# Mutating a minibinder against Streptomyces EACC1

The target is effector-associated constant component EACC1 from Streptomyces, or possibly one domain of it: MRVDVRVTAEADELRSLHNWLRADTDIRRSSSLTLQEQPPEPGQMGSLVDVIQLVTDNGWSAASFVVALAAWKRTRPQDPRIEIRRGDTVIVLTQCSDDEIDRVVRALETPAADAAPEA

The starting binder has 66 residues: NKEDQIKKLYAEFLRFLKKLLRIAKAAIAKVDDDDDDDDDIIKIVGKGAKIAYKNFKKQLEEILKA

Modelled complex:
Amino acid sequence: MRVDVRVTAEADELRSLHNWLRADTDIRRSSSLTLQEQPPEPGQMGSLVDVIQLVTDNGWSAASFVVALAAWKRTRPQDPRIEIRRGDTVIVLTQCSDDEIDRVVRALETPAADAAPEA
Amino acid sequence: NKEDQIKKLYAEFLRFLKKLLRIAKAAIAKVDDDDDDDDDIIKIVGKGAKIAYKNFKKQLEEILKA
Repeated sequence: MRVDVRVTAEADELRSLHNWLRADTDIRRSSSLTLQEQPPEPGQMGSLVDVIQLVTDNGWSAASFVVALAAWKRTRPQDPRIEIRRGDTVIVLTQCSDDEIDRVVRALETPAADAAPEA
Repeated sequence: NKEDQIKKLYAEFLRFLKKLLRIAKAAIAKVDDDDDDDDDIIKIVGKGAKIAYKNFKKQLEEILKA
């Protein structure tokens, strides 16, 4: 499973997030964590965010990842906005409500192939 | 077979709970000056524990049905 994480914050915040996730041994062993810099999309002004790509193929890793993101966000004074993307699904963590966390976990746990056979 | 599957499931569940505790400790250490931040972190980890418990229950029921 490939997940892109985008943080709308300064480069120091993305580096802080990357370090936070790397401290989790299970994420490091079961996933490939890559810090990538990308230019801002057209129409965005000065809001450069780096994409963190996480590759994982189990539901425990998805739940752990979301909790780690939410906890890290809560430690930041700037309360940075986190955007999580998998395929066509984009979910924004702003308040880390129960509903937001559930939606992200479900989006990360559900393989695209599993959604089709329920006829 | 079922016993082996249950052992693996239980080990995964316990490992995840230990991870949640590690996340909570690290986050609380960074915000230890604010009780509201501590409560919010505990709430976030609690949501993770609820999701893990629901997942554990569901998978256990599937193993027992098989």

The site is mostly helical. Binder helix 1 runs from target Trp60 past Val67 to Trp20, while helix 2 meets target Arg74, Ala70, Asp98 and Val105. Below, residues belong to the binder unless assigned to the target. All structures and outcomes are computed, so experiments might show something different.

## Phe13Leu, Ala27Ile, Ile51Tyr and Gln59Leu

Do these mutations help or harm predicted binding? They harm it greatly. Originally, Phe13, Ala27 and Ile51 rest against target Trp60, Trp20 and Val105 respectively, and Gln59 grazes target Trp60. Extra bulk at 27 or 51 may crowd the interface, but this design has no reliable pose to confirm that.

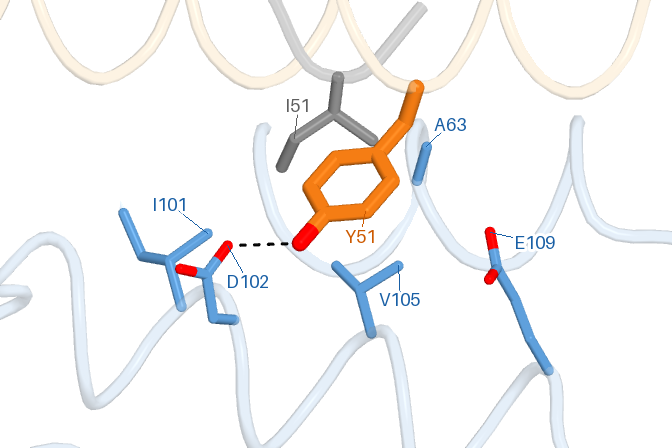
Ile51Tyr near target Ile101 and Val105, with the old side chain gray, the new one orange and target residues blue. Only one of the repeated predictions is pictured each time, with dashes for its possible hydrogen bonds; a bond that most other predictions lack is treated as absent in the text.

## Ile44Leu and Gln59Asn

Is Ile44Leu with Gln59Asn a favourable change? No, it is predicted to be unfavourable. Ile44 sits against target Ala70, and leucine's different branching may fit less well there. The design cannot be placed confidently, so shortening Gln59 could also matter.

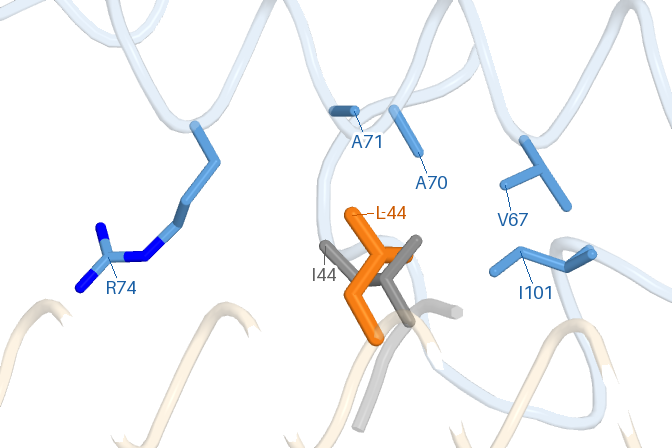
Ile44Leu beside target Val67, Ala70 and Ala71.

## Glu12Gly, Phe16Asn, Ala26Tyr and Asp40Glu

Is binding impaired by this set? No, it is predicted to be roughly preserved, and the start remains the running best. Gly12 loses a hydrogen bond to target Trp60, and Asn16 gives up packing against target Trp60, Ala63 and Ser64. Glu40 still touches target Arg74 without the salt bridge, while Tyr26 stays on target Trp20. New contacts, including a hydrogen bond from Asn55 to target Glu109, may compensate.

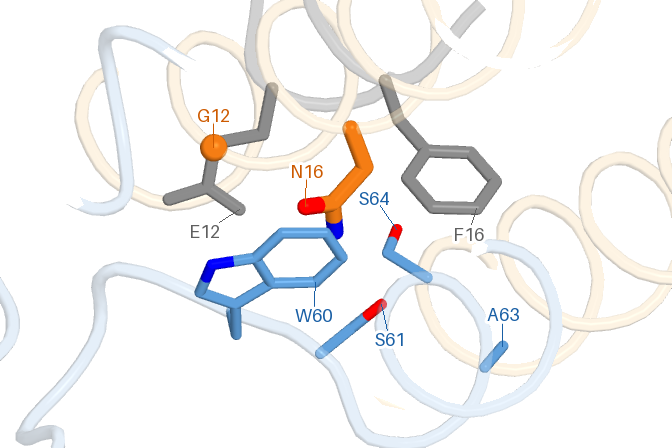
Phe16Asn and Glu12Gly near target Trp60, Ala63 and Ser64.

## Arg15His, Phe16Leu, Ala27Trp and Asp36Lys

What do these mutations do to binding? It becomes much weaker in the prediction, with no dependable pose. Arg15 and Asp36 start with only marginal contacts. Likelier causes are removing the Phe16 ring from target Trp60, or forcing tryptophan into alanine's place against target Trp20.

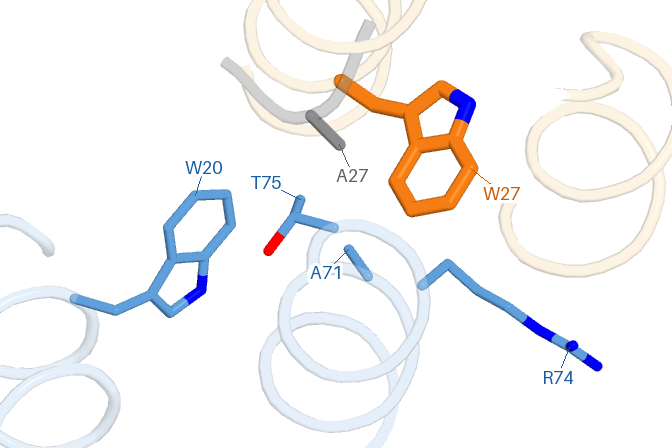
Ala27Trp among target Trp20, Ala71 and Thr75.

## Lys47Ala and Gly48Asn

Is this pair better, worse or a tie? It is predicted to be far worse, and its placement is uncertain. Alanine cannot reproduce the Lys47 salt bridge to target Asp98 or its hydrogen bond to the target Cys96 backbone. Asparagine adds polar bulk where Gly48 skims target Val67. Either could be responsible.

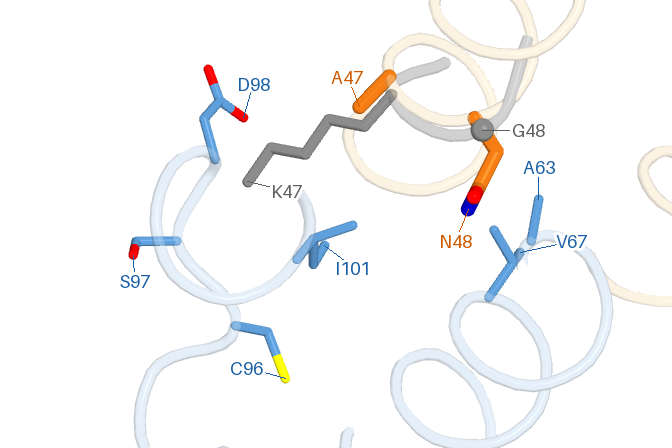
Lys47Ala and Gly48Asn laid onto the earlier pose, near target Val67, Cys96 and Asp98.

## Val31His and Asp37Gln

Does the binder bind better with Val31His and Asp37Gln? No, modelled binding is worse. Histidine replaces a compact hydrophobic contact with target Thr75, and glutamine removes the charge that pairs with target Arg74. No trustworthy pose shows what takes their place.

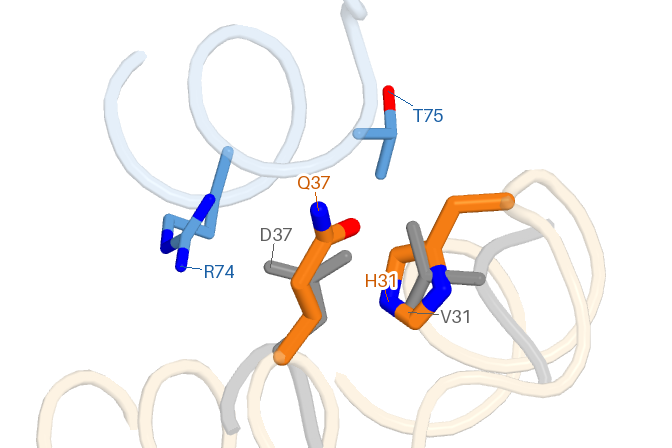
Val31His and Asp37Gln laid onto the earlier pose, beside target Arg74 and Thr75.

## Asp37Arg and Asn55Met

Do Asp37Arg and Asn55Met help or harm? They help predicted binding, and both enter the running best. Asn55 only brushes target Trp60, whereas Met55 lies against target Gly59, Trp60 and Ala63. Arg37 forfeits the salt bridge to target Arg74 and makes only glancing contacts. Flexible, nonpolar methionine plausibly supplies the gain, though neither mutation is tested alone.

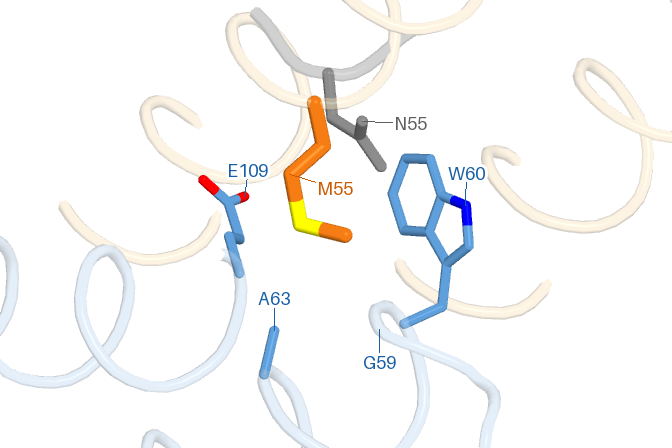
Asn55Met beside target Gly59, Trp60 and Ala63.

## Leu9Met, Phe13Met, Ala26Gln and Ala27Phe

Are these changes favourable for binding? No, the prediction is unfavourable. Met13 keeps contact with target Trp60, but Met9 loosens it. Gln26 scarcely reaches target Trp20, and Phe27 leaves that ring for target Ala71, Arg74 and Thr75. Poorer coverage of both tryptophans may explain the loss.

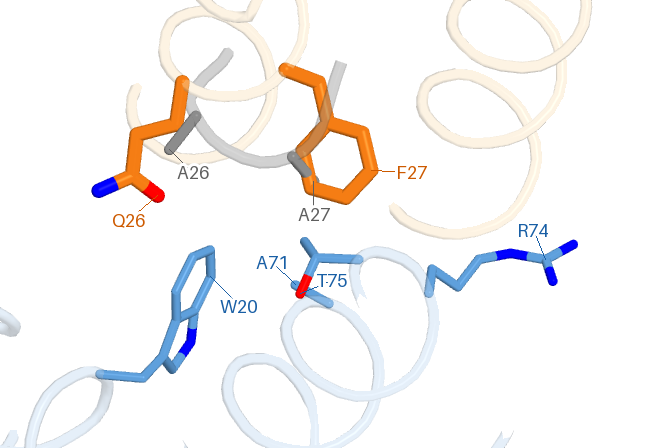
Ala27Phe and Ala26Gln near target Trp20, Ala71 and Thr75.

## Ala26Arg, Lys47Ala, Ala52Gly and Lys54Arg

Does this combination impair binding? No, predicted binding is enhanced, and all four mutations carry forward. Arg26 keeps contact with target Trp20 and adds a hydrogen bond to its backbone. Where Lys54 hardly reaches target Asp102, Arg54 forms salt bridges with target Asp102 and Glu109, despite the target's positive Arg106 nearby.

Ala47 loses its salt bridge to target Asp98, but Lys50 picks one up, and position 52 still only grazes target Trp60. The arginines' reach and multiple hydrogen-bond donors may account for the improvement.

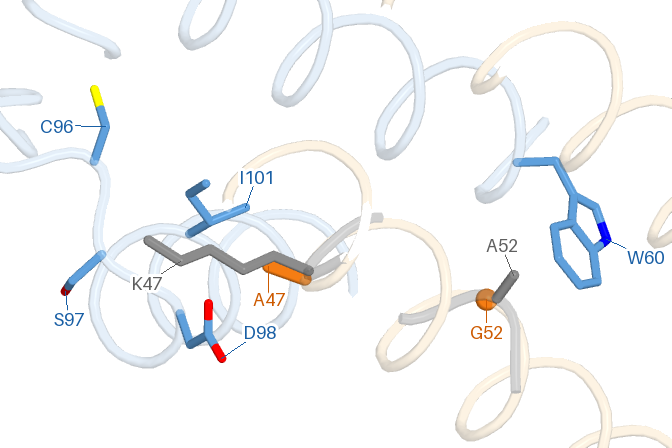
Lys47Ala and Ala52Gly with target Trp60, Asp98 and Ile101.

## Phe13Lys, Lys30Ile, Asp38Arg and Lys58Arg

What consequence do these mutations have? Computed binding becomes stronger, making this the running best. Ile30 retains contact with target Trp20 and Thr75 while removing a positive charge near target Arg76. Arg58 gains a salt bridge to target Glu109. Lys13 still lies against target Trp60, and position 38 has no lasting contact, so better charge matching is a reasonable explanation.

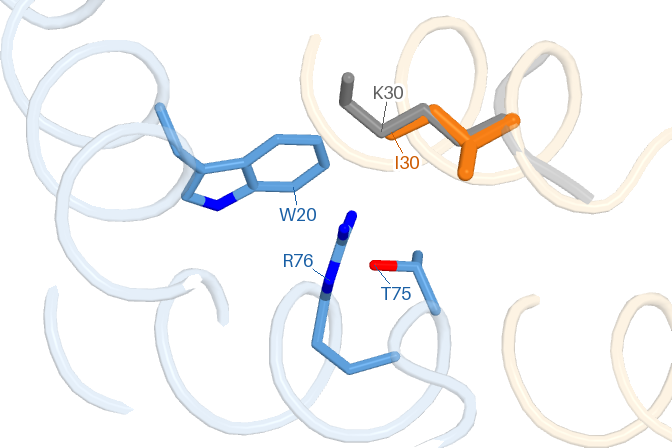
Lys30Ile beside target Trp20, Thr75 and Arg76.

## Phe16Gln, Arg37Lys, Met55Lys and Arg58Lys

Does this design come out better, worse or tied? Worse, by prediction. Gln16 and Lys55 both lose packing against target Trp60, although Lys55 takes over the salt bridge to target Glu109 from position 58. Lys37 lacks the hydrogen bonds that Arg37 now makes to the backbone of target Arg74 and Arg76. Uncovering target Trp60 may cost more than a relocated salt bridge repays.

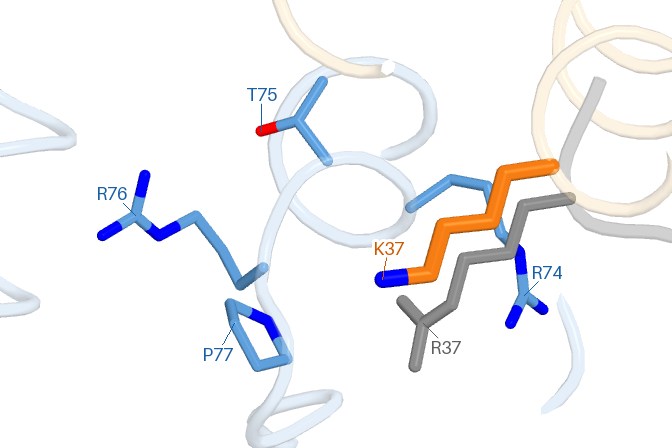
Arg37Lys near target Arg74, Thr75 and Arg76.

## Glu12Gln and Lys19Ala

Is binding better with Glu12Gln and Lys19Ala? No, it is predicted to be about the same, and neither is kept. Position 12 switches its hydrogen bond from target Asn58 to target Trp60. Ala19 loses salt bridges to target Asp24 and Asp26, suggesting that these pairs add little overall.

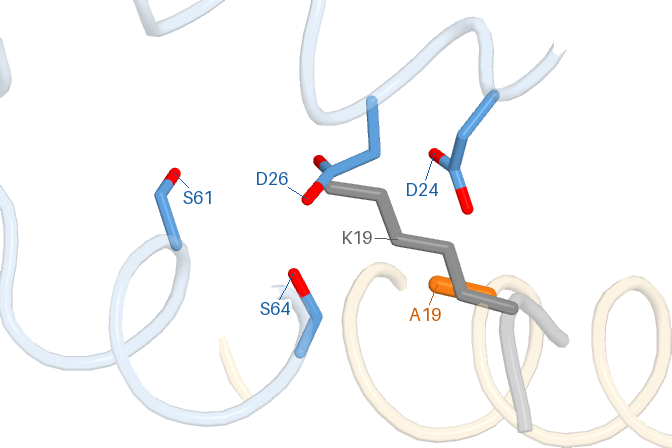
Lys19Ala near target Asp24, Asp26 and Ser64.

## Glu12Arg, Leu20Arg, Lys43Phe and Phe56Asp

Does this set help or harm? It severely harms predicted binding, leaving no reliable pose. In the running best, Leu20 contacts target Val67, Glu12 and Phe56 contact target Trp60, and Lys43 skims target Asp98. Burying charge is costly, so Arg20 and Asp56 are plausible culprits against these nonpolar surfaces.

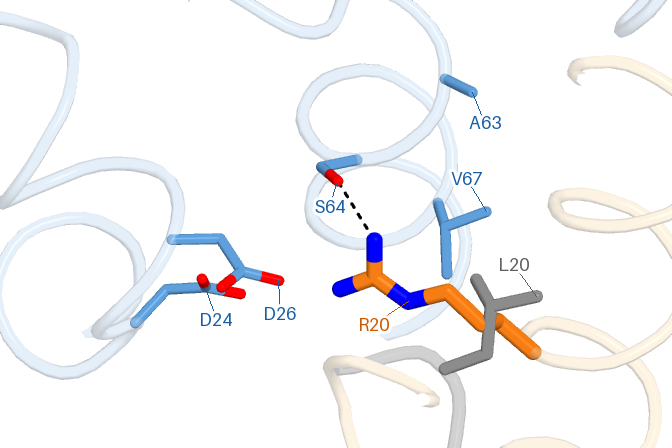
Leu20Arg near target Ala63, Ser64 and Val67.

## Phe16Met, Lys19Ala, Arg37Lys and Tyr53Arg

Is this a favourable combination? It is neutral in the prediction, so the running best stands. Met16 preserves packing against target Trp60 and Ala63, and position 53 stays out of contact. Ala19 drops its salt bridges, though Arg22 gains one with target Asp24. Lys37 again loses the backbone hydrogen bonds, which suggests they are dispensable.

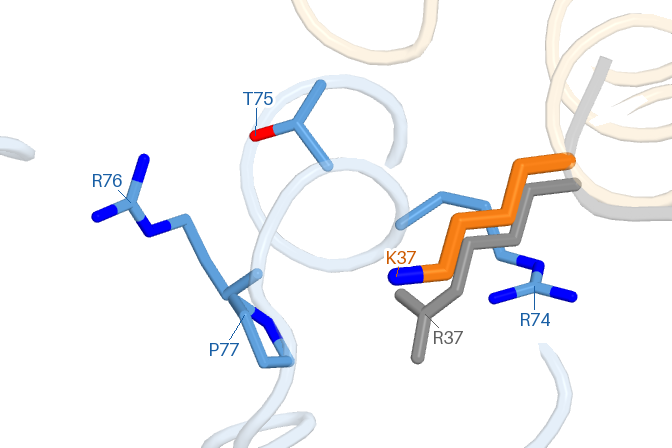
Arg37Lys beside target Arg74, Arg76 and Pro77.

## Arg26Phe, Ala27Leu, Ile44Ala and Gln59Arg

Is binding impaired by these mutations? Yes, predicted binding is heavily impaired. Ile44 spans target Ala70, Ala71, Arg74, Cys96 and Ile101, of which alanine reaches only Ala71. Phe26 loses the hydrogen bond to target Trp20, Leu27 shifts off that ring, and Arg59 loses a marginal contact. A gap at 44 and crowding at 27 may both contribute.

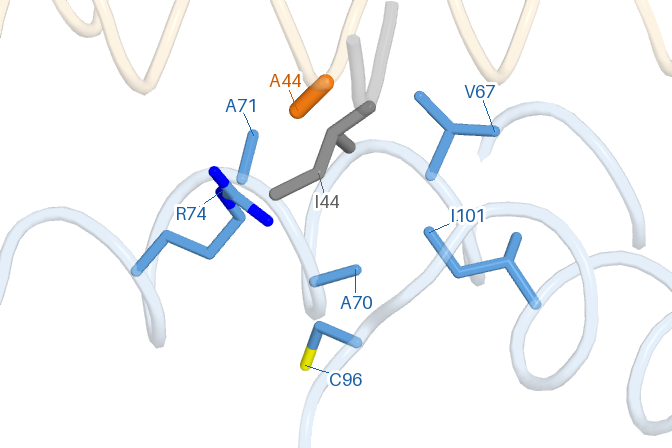
Ile44Ala among target Ala70, Ala71, Cys96 and Ile101.

## Arg15Ser, Arg37Glu, Ile44Leu and Gly52Tyr

What happens to binding here? It is expected to become much weaker. Glu37 loses steady contact despite carrying the opposite charge to target Arg74, and Leu44 no longer reaches target Arg74 or Cys96. Ser15 gives up only a faint contact. Tyr52 gains packing against target Trp60, but this apparently cannot offset the losses along helix 2.

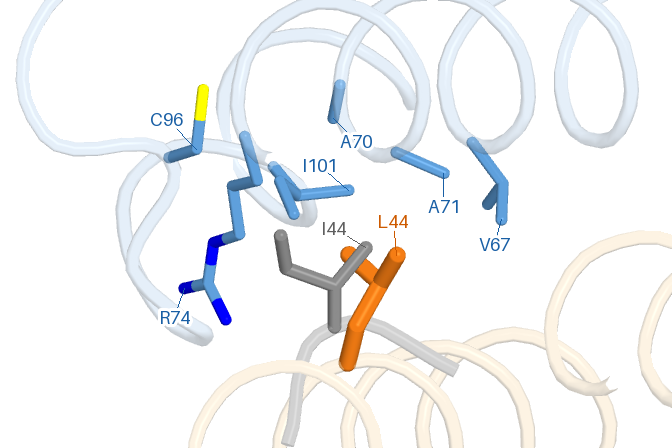
Ile44Leu among target Ala70, Arg74, Cys96 and Ile101.

## Lys18Asn and Lys43Arg

Is Lys18Asn with Lys43Arg better, worse or a tie? It is a predicted tie, and neither carries forward. Position 18 stays off the interface. Arg43 turns a glancing contact with target Asp98 into a salt bridge and hydrogen-bonds to the target Cys96 backbone. Lys50 loses its own bridge to that aspartate, so the exchange may cancel out.

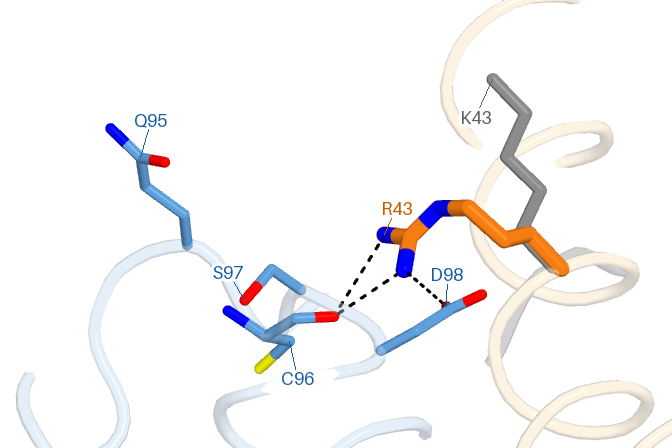
Lys43Arg beside target Cys96 and Asp98.

## Leu9Pro, Arg15Ile, Arg54Ala and Met55Ile

Does the binder bind better with these mutations? No, modelled binding is worse. Ala54 loses the salt bridges to target Asp102 and Glu109, and Ile55 keeps target Trp60 but misses target Gly59. Pro9 loosens contact with target Trp60 and may distort helix 1, while Ile15 makes no lasting contact. The penalty could be shared.

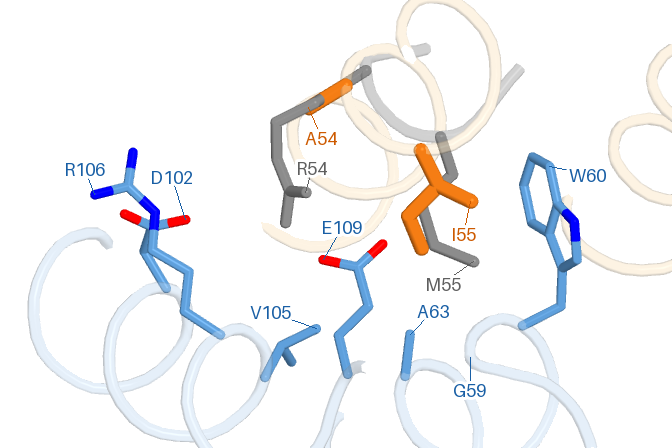
Met55Ile and Arg54Ala near target Trp60, Asp102 and Glu109.

## What this target wants from a binder

The best design overall is predicted to bind far better than the start: NKEDQIKKLYAEKLRFLKKLLRIAKRAIAIVDDDDDRRDDIIKIVGAGAKIGYRMFKRQLEEILKA

It carries Phe13Lys, Ala26Arg, Lys30Ile, Asp37Arg, Asp38Arg, Lys47Ala, Ala52Gly, Lys54Arg, Asn55Met and Lys58Arg, and its interface is modelled with confidence.

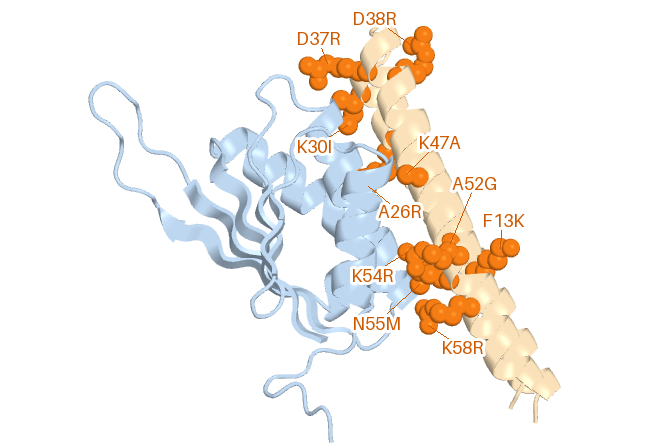
The final complex, with the target pale blue, the binder pale orange and side chains that differ from the start as orange spheres.

Because mutations come in groups, individual preferences are inferences. The predictions favour nonpolar cover for target Trp60 from Leu9, Met55, Phe56 and phenylalanine or methionine at 16. Leu20 covers target Val67, Ile51 meets target Val105, and Ile44 reaches across target Ala70, Arg74 and Ile101. Around target Trp20, they favour a small Ala27 between hydrogen-bonding Arg26 and uncharged Ile30.

Arginines at 54 and 58 appear to suit the acidic target Asp102 and Glu109, whereas the Lys19 salt bridges seem optional. The predictions argue against enlarging Ala27, replacing Ile44 with leucine or alanine, and placing charges at 20, 55 or 56.